A nanobody against a SpoIIAA-like protein

Target, a SpoIIAA-like protein from Pseudomonadota (possibly a single domain of it): MSVRFTIDHAARFVHAVAEGVCTLKDLEDYLDQIVVQGAMPYRKLWDCSQAKYQYTDADVMEVGARVSVYANMDPRGPIAIVATSPSTIEASLRFANLGGAKRPVKVFSTEAEARRWLFSQPEN

Starting nanobody: QVQLVESGGGLVQAGDSLRLSCAASGRTSRPLAVGWFRQALGKEREFVAVILWLFGTTYYTDSVKGRFTISRDNAKNTVYLQMNSLKPEDTAVYYCARMVEVYGSNQYAPSSYDYWGQGTQVTVSS

Predicted structure:
């Protein structure tokens, strides 16, 4: 299992860690949980520093189109991404921007910086 | 607003299979999840299986993993529970449940579900 995550409803916060080879199914499982638990508006910390992605841009676009079918879902919350390699940064940003999402997204090299920025954002 | 009707229960022998159906009627707008729960005589209702609607991710209670499969037919507004290799301990009234709104809890808790069927009896003799 290459994507692990926790949803803290009291803090309205999602912490996801991607390690090793991340598949399209891992992405879909994550999104299923985000939707069913009402976490779309939560602050999200994505640690992608140890991730390799085994899916294409076309796969990600199809996932984004599927998610947008829930158009009446709450506004999407801000995302802080921890990543350092250019390819990981590009892949993570493509995912974060699916469906023309209008929300803050920012990339950091450390978790500490990511958390500081993330919790400075307004709540949804 | 939504009516759920379970069917497919009955009396079978250990090792047999059954397929339960949960048909939805009325205002059948897209749910967040549909689950199966069961209640044995004198016991509390327990989680059996759930299908999450966006991508179809499924989860099962440990005692049924590998034997039970939840699936859906969107055209018929129906969710199924295929139950293979049935055991006497699977004997219970089986309920389907539909989650439409989020309550800040998880998909395993009965309290997270908005609509419930009347239940169908499954009895497995040894």
């Amino acid at each position: 299992m290459s994507v692990r995550f926790t949803i803290d409803h009291a803090a309205r916060f999602v912490h996801a860690v991607a390690e090793g080879v991340c598949t399209l199914k891992d992405l879909e499982d994550y999104l299923d949980q985000i939707v069913v638990q009402g976490a779309m508006p939560y602050r999200k910390l994505w640690d992608c520093s140890q991730a390799k992605y085994q899916y294409t841009d076309a796969d990600v676009m199809e996932v984004g189109a599927r998610v947008s079918v829930y158009a009446n879902m709450d506004p999407r919350g801000p995302i802080a991404i921890v990543a350092t390699s250019p390819s990981t940064i590009e892949a993570s940003l493509r995912f974060a921007n699916l469906g023309g999402a209008k929300r803050p997204v920012k990339v950091f090299s450390t978790e500490a910086e990511a958390r500081r920025w993330l919790f400075s954002q307004p709540e949804n | 607003q939504v009516q759920l009707v379970e069917s497919g229960g009955g009396l079978v022998q250990a090792g047999d299979s059954l397929r339960l159906s949960c048909a939805a009627s009325g205002r059948t707008s897209r749910p967040l999840a549909v689950g199966w729960f069961r209640q044995a005589l004198g016991k509390e209702r327990e989680f059996v299986a759930v299908i999450l609607w966006l991508f179809g991710t499924t989860y099962y209670t440990d005692s049924v993993k590998g034997r039970f499969t939840i699936s859906r037919d969107n055209a018929k507004n129906t969710v199924y529970l295929q139950m293979n290799s049935l055991k006497p301990e699977d004997t219970a009234v089986y309920y389907c449940a539909r989650m439409v709104e989020v309550y800040g809890s998880n998909q395993y808790a009965p309290s997270s579900y908005d609509y419930w069927g009347q239940g169908t009896q499954v009895t497995v003799s040894s």

The site is largely helical. Target residues Glu28, Asp29 and Asp32 form an acidic patch beside Gln33, Val36 and Gln37, while Leu31, Val35, Val63, Arg66, Val67 and Tyr70 offer surface for packing. The nanobody's CDR2 lays Leu54 and Phe55 on this surface and hydrogen-bonds to target Asp32. CDR1 touches target Tyr70, and CDR3 reaches target Val36, Gln37 and Gly38.

Both chains are numbered sequentially, without an antibody numbering scheme. Every mutation is in the nanobody, and each step is compared with the template, the best design so far. All structures and outcomes here come from computation, and no affinity has been measured.

1. Gly56Ser+Val102Ala leaves computed binding about level, so the starting design remains the template. Gly56 makes a backbone hydrogen bond to target Asp32, which serine merely grazes. Val102 packs against target Gln37 and Gly38, which the smaller alanine hardly reaches. A close approach between nanobody Arg72 and target Arg66 also disappears, and relief of that repulsion may offset the losses.

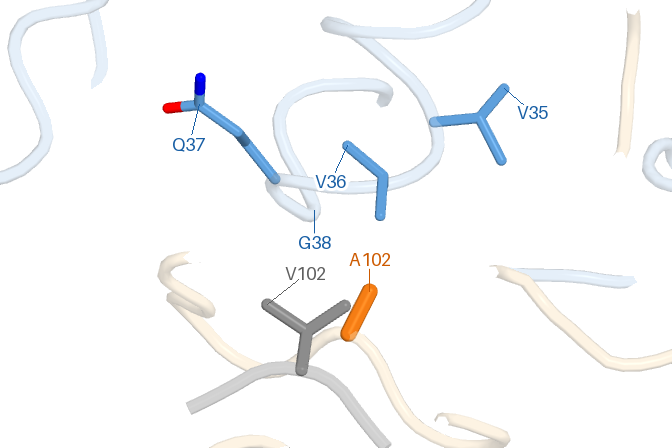
Val102Ala, with the old side chain in gray, the new one in orange and target Val35, Val36, Gln37 and Gly38 in blue. Only one of the repeated predictions is pictured each time, with dashes for its possible hydrogen bonds; only those that persist from model to model count as bonds in the text.

2. Thr57Glu scores far below the template. Threonine at this CDR2 position hydrogen-bonds to target Asp29 and Asp32, whereas the variant has no reliable pose. Glutamate probably fails because it replaces a hydrogen-bond donor with a negative charge facing an acidic patch.

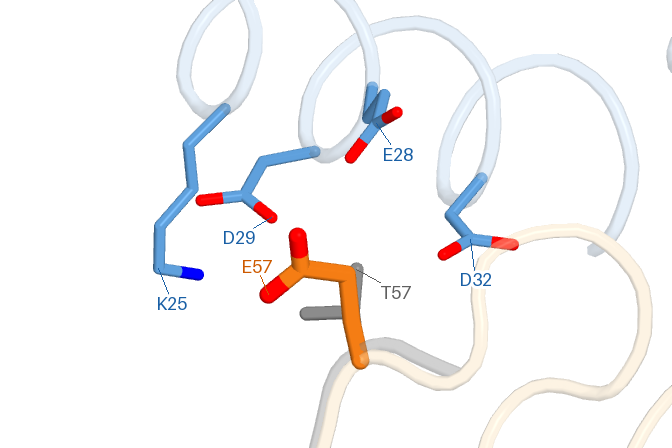
Thr57Glu laid onto the earlier pose, near target Glu28, Asp29 and Asp32.

3. Thr57Ser is a better predicted binder and becomes the template. Serine keeps the hydrogen bonds to target Asp29 and Asp32, while packing less against Asp29. The hydroxyl thus seems to be the useful part of threonine, and it may settle between the carboxylates more easily without the methyl group.

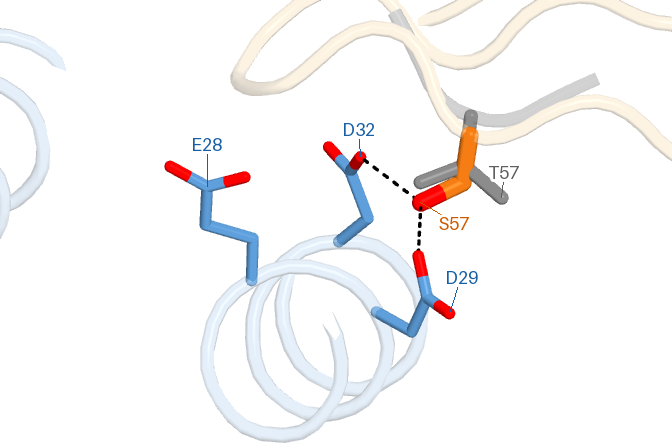
Thr57Ser beside target Glu28, Asp29 and Asp32.

4. With Pro31Tyr+Val102Pro, computed binding goes down. The template's Pro31 makes a backbone hydrogen bond to target Tyr70, but Tyr31 finds no lasting contact. Pro102 rests on target Gly38 as valine does. Nanobody Trp53 takes over from Leu32 against Tyr70, and Leu52 and Leu54 lose packing on target Gln33 and Val35, respectively. Neither mutation can be blamed separately.

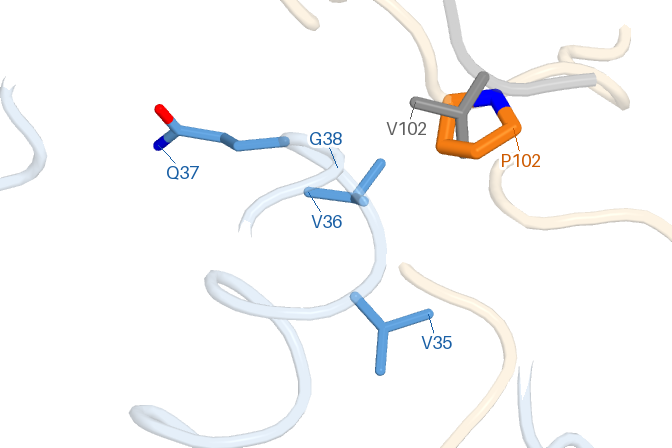
Val102Pro near target Val35, Val36, Gln37 and Gly38.

5. Asn106Asp is computed to be neutral and is not kept. Neither residue at this CDR3 position touches the target consistently, which may explain why the added charge matters so little.

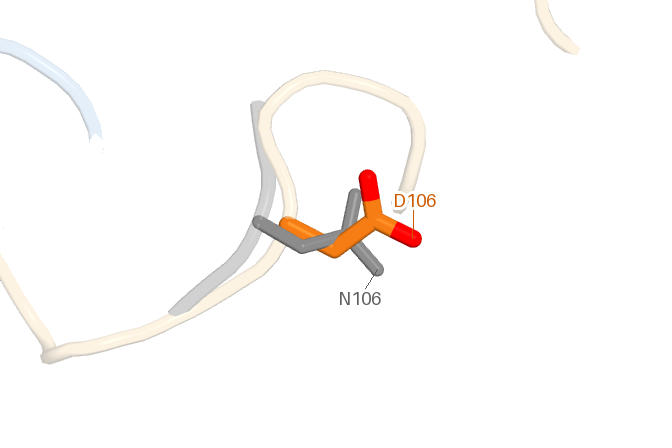
Asn106Asp, with no target residue near enough to be drawn.

6. The mutation Leu32Lys makes the modelled interface deteriorate. In CDR1, leucine packs against the ring of target Tyr70, while lysine only brushes that residue, Val35, Val36 and Met73. These mostly nonpolar neighbors probably offer little compensation for a charged amine.

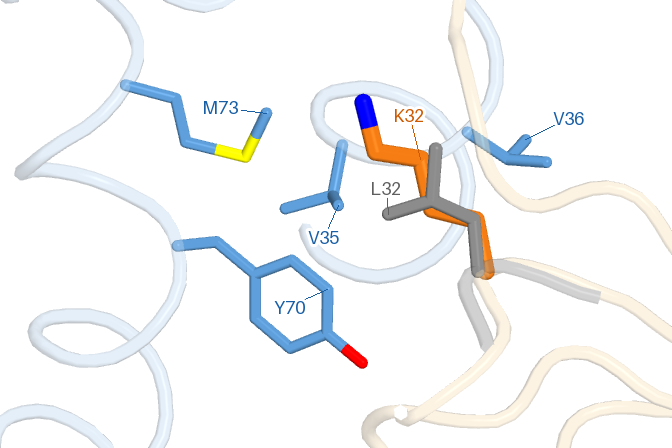
Leu32Lys among target Val35, Val36, Tyr70 and Met73.

7. For Leu52Arg, computed binding goes down steeply. Leucine lies against target Asp32, Gln33 and Val36, and with arginine no dependable pose emerges. Although a positive charge might seem to suit Asp32, the position appears to need a compact nonpolar side chain.

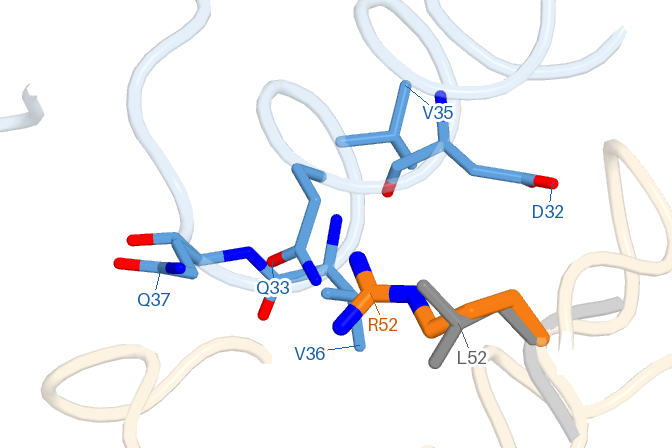
Leu52Arg laid onto the earlier pose, near target Asp32, Gln33 and Val36.

8. Ser105Glu scores above the template and is carried forward. Both side chains at this CDR3 position only skim target His9 and Gln37, and the backbone hydrogen bond from nanobody Pro31 to target Tyr70 is lost. The contacts do not explain the gain, though a longer-range electrostatic effect is possible.

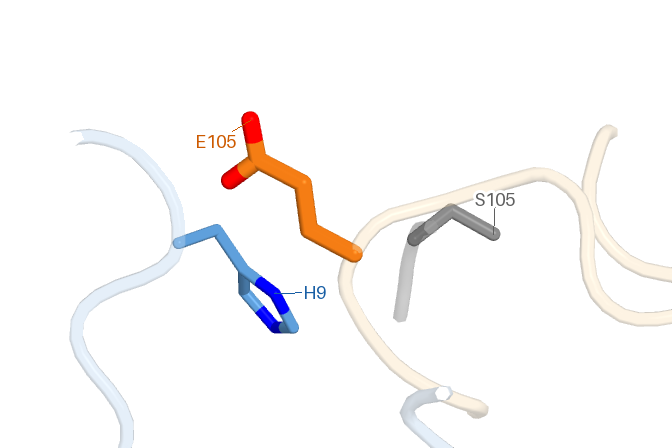
Ser105Glu near target His9.

9. Glu105Leu is a poorer predicted binder. Leucine stays in marginal contact with target His9 and Gln37 and adds only a faint touch on Val36. A hydrophobic group with so little to pack against apparently cannot replace the carboxylate.

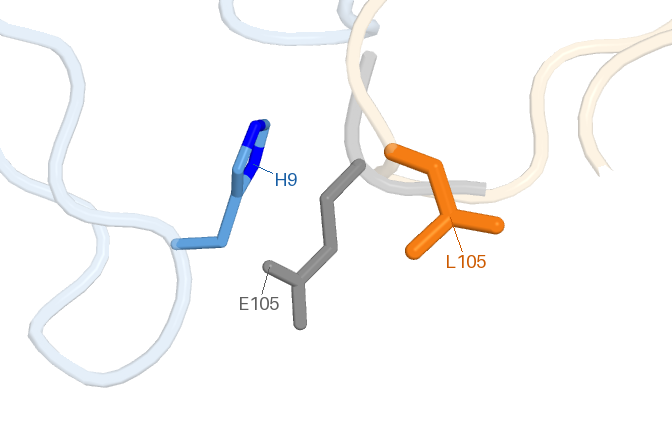
Glu105Leu near target His9.

10. Ala33Asn is computed to be strongly unfavorable. This CDR1 alanine scarcely touches target Val36. Asparagine gains a hydrogen bond to target Asp32, but the pose shifts: nanobody Arg30 and Leu32 give way to Trp53 on target Tyr70, and Leu52 leaves target Gln33. The new bond seems to cost more in disturbed packing than it returns.

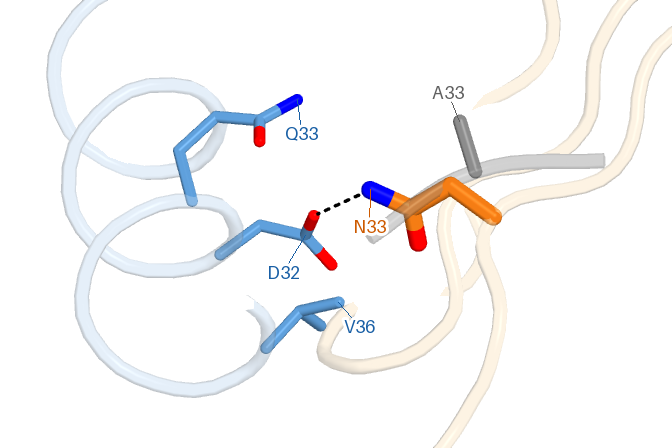
Ala33Asn near target Asp32, Gln33 and Val36, with the old binder laid onto the new pose.

11. With Leu52Thr+Ser57Ala, the modelled interface deteriorates sharply. Thr52 hydrogen-bonds to target Asp32 but loses leucine's packing on Gln33. Ala57 still touches Asp32, yet serine's bonds to Asp29 and Asp32 are gone. Nanobody Leu54 and Gly56 also lose their backbone bonds to Asp32, despite some new packing by Leu54 and Asn106. The weakened network is a likely cause, although the two mutations cannot be separated.

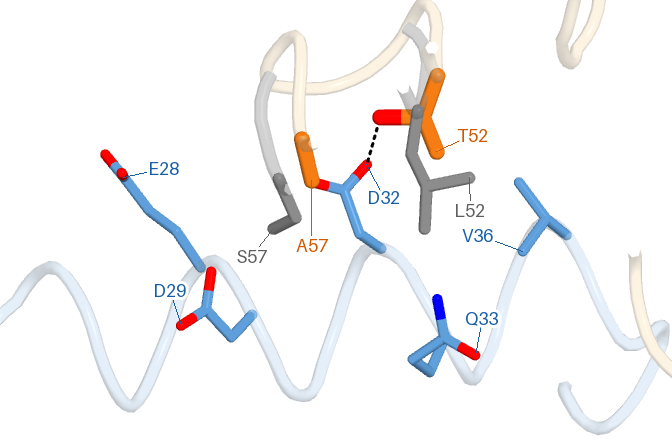
Leu52Thr+Ser57Ala facing target Asp29, Asp32, Gln33 and Val36.

12. Ser57His scores about even with the template, which keeps its serine. Histidine gives up target Asp29, but hydrogen-bonds to Glu28 and Asp32 and packs against Lys25 and Glu28. Nanobody Leu54 and Phe55 lose backbone bonds to Asp32, while Pro31 regains its bond to target Tyr70. Gains and losses seem to balance, suggesting that another donor can serve this acidic patch.

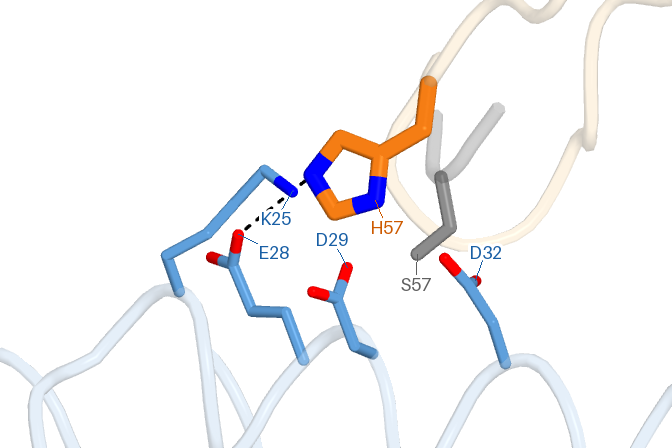
Ser57His beside target Lys25, Glu28, Asp29 and Asp32.

13. Glu105Ala is computed to be unfavorable. Alanine packs against target His9 and makes a backbone hydrogen bond to it, a closer contact than glutamate achieves. Since serine, leucine and alanine all score below glutamate, charge may matter more here than direct contact.

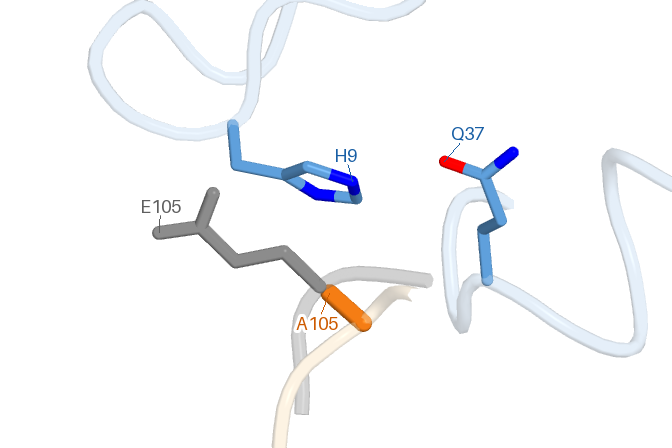
Glu105Ala near target His9 and Gln37.

14. Gln107Tyr is a much poorer predicted binder. The template's glutamine, in CDR3, hydrogen-bonds to target Gln33, and the tyrosine variant cannot be placed with confidence. A bulky, rigid ring probably cannot reproduce the fit of the flexible amide.

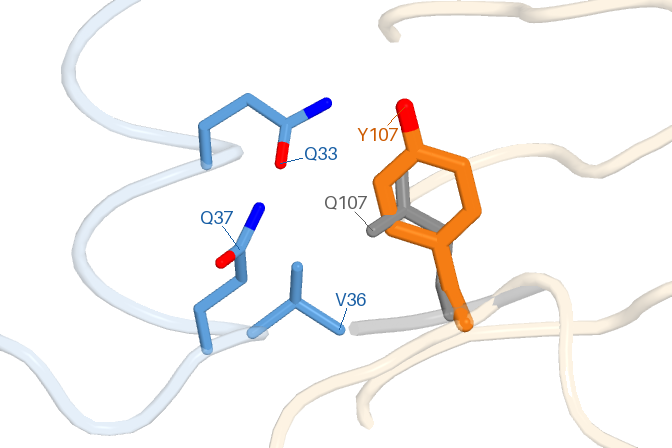
Gln107Tyr laid onto the earlier pose, near target Gln33, Val36 and Gln37.

15. With Pro31Val+Tyr103Arg, computed binding goes up, and both mutations enter the template. Valine, like proline, only grazes target Tyr70, and neither residue at position 103 holds a contact. Nanobody Leu54 even loses its packing on target Val35. The contacts give no reason for the improvement, and neither mutation can take the credit alone.

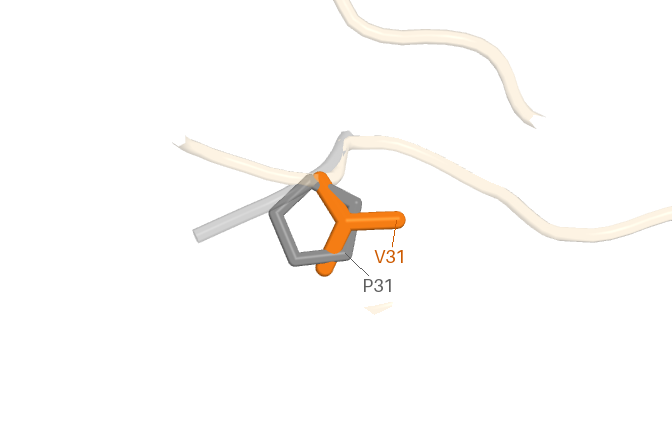
Pro31Val, with no target residue near enough to be drawn.

16. Gly56Arg scores below the template. The backbone hydrogen bond to target Asp32 survives, but arginine adds no salt bridge. Because serine was tolerated here as part of step 1, the cost may lie in arginine's bulk or charge, though the contacts do not show it.

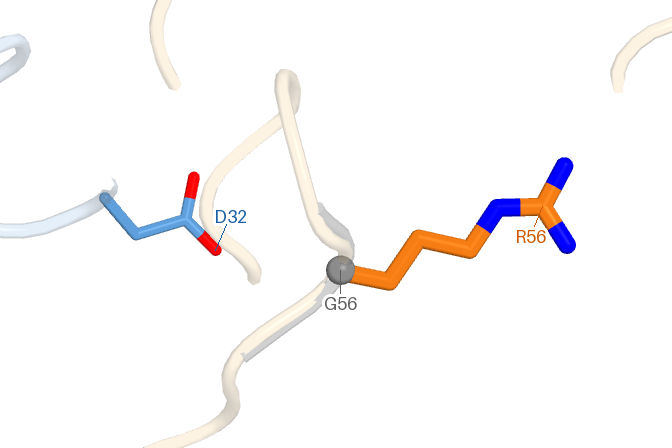
Gly56Arg beside target Asp32.

17. Gly104Ser leaves the modelled interface about as good as before, and glycine stays. Its backbone hydrogen bond to target His9 is exchanged for a bond from serine to target Tyr42, apparently an even trade at the edge of the site.

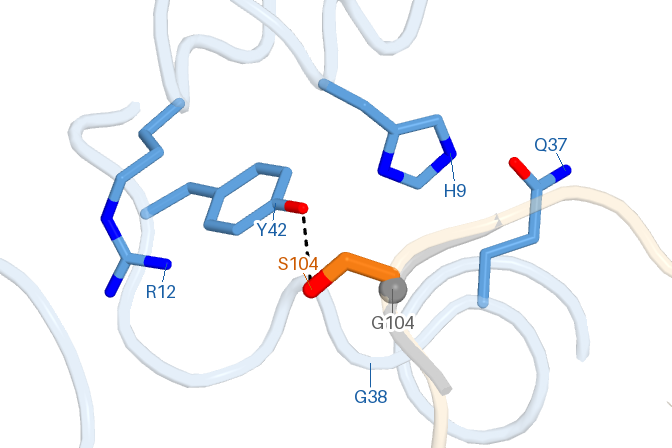
Gly104Ser near target His9, Arg12, Gln37, Gly38 and Tyr42.

The best design is the template from step 15, carrying Pro31Val+Thr57Ser+Tyr103Arg+Ser105Glu. It scores far above the starting nanobody, and its interface is predicted with confidence.

Final nanobody: QVQLVESGGGLVQAGDSLRLSCAASGRTSRVLAVGWFRQALGKEREFVAVILWLFGSTYYTDSVKGRFTISRDNAKNTVYLQMNSLKPEDTAVYYCARMVEVRGENQYAPSSYDYWGQGTQVTVSS

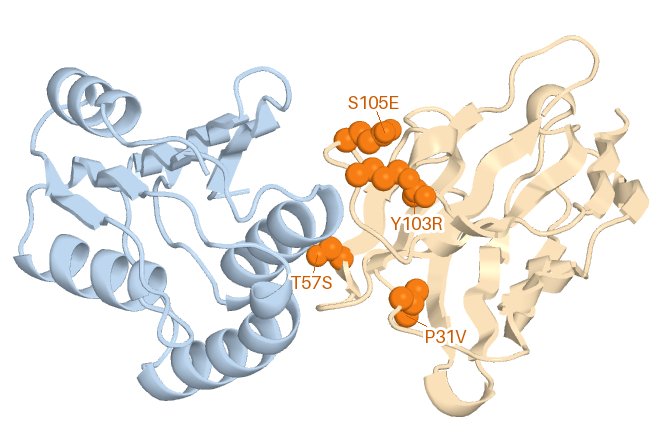
The final complex, with the target in pale blue, the nanobody in pale orange and the side chains that differ from the start as orange spheres.

Against this target, the predictions favor a CDR2 loop organized around target Asp32, with backbone hydrogen bonds from nanobody positions 54 to 57. Position 57 needs a donor for the acidic patch, with serine preferred to threonine and histidine about equal to serine. Nonpolar packing surrounds this network: nanobody Leu52 on target Val36, Leu32 on target Tyr70, and Leu54 and Phe55, neither of which was varied, around target Arg66 and Val67. Nanobody Tyr59 and Gln107 supply polar partners for target Gln33. At the margin, the predictions prefer glutamate at 105 and the pairing of Val31 with Arg103, for reasons the contacts leave open.

The predictions disfavor an acid at nanobody position 57, long basic side chains at 32, 52 or 56, and a bulky ring at 107. They also favor keeping the small alanine at 33, where an extra hydrogen bond comes at the price of a shifted pose.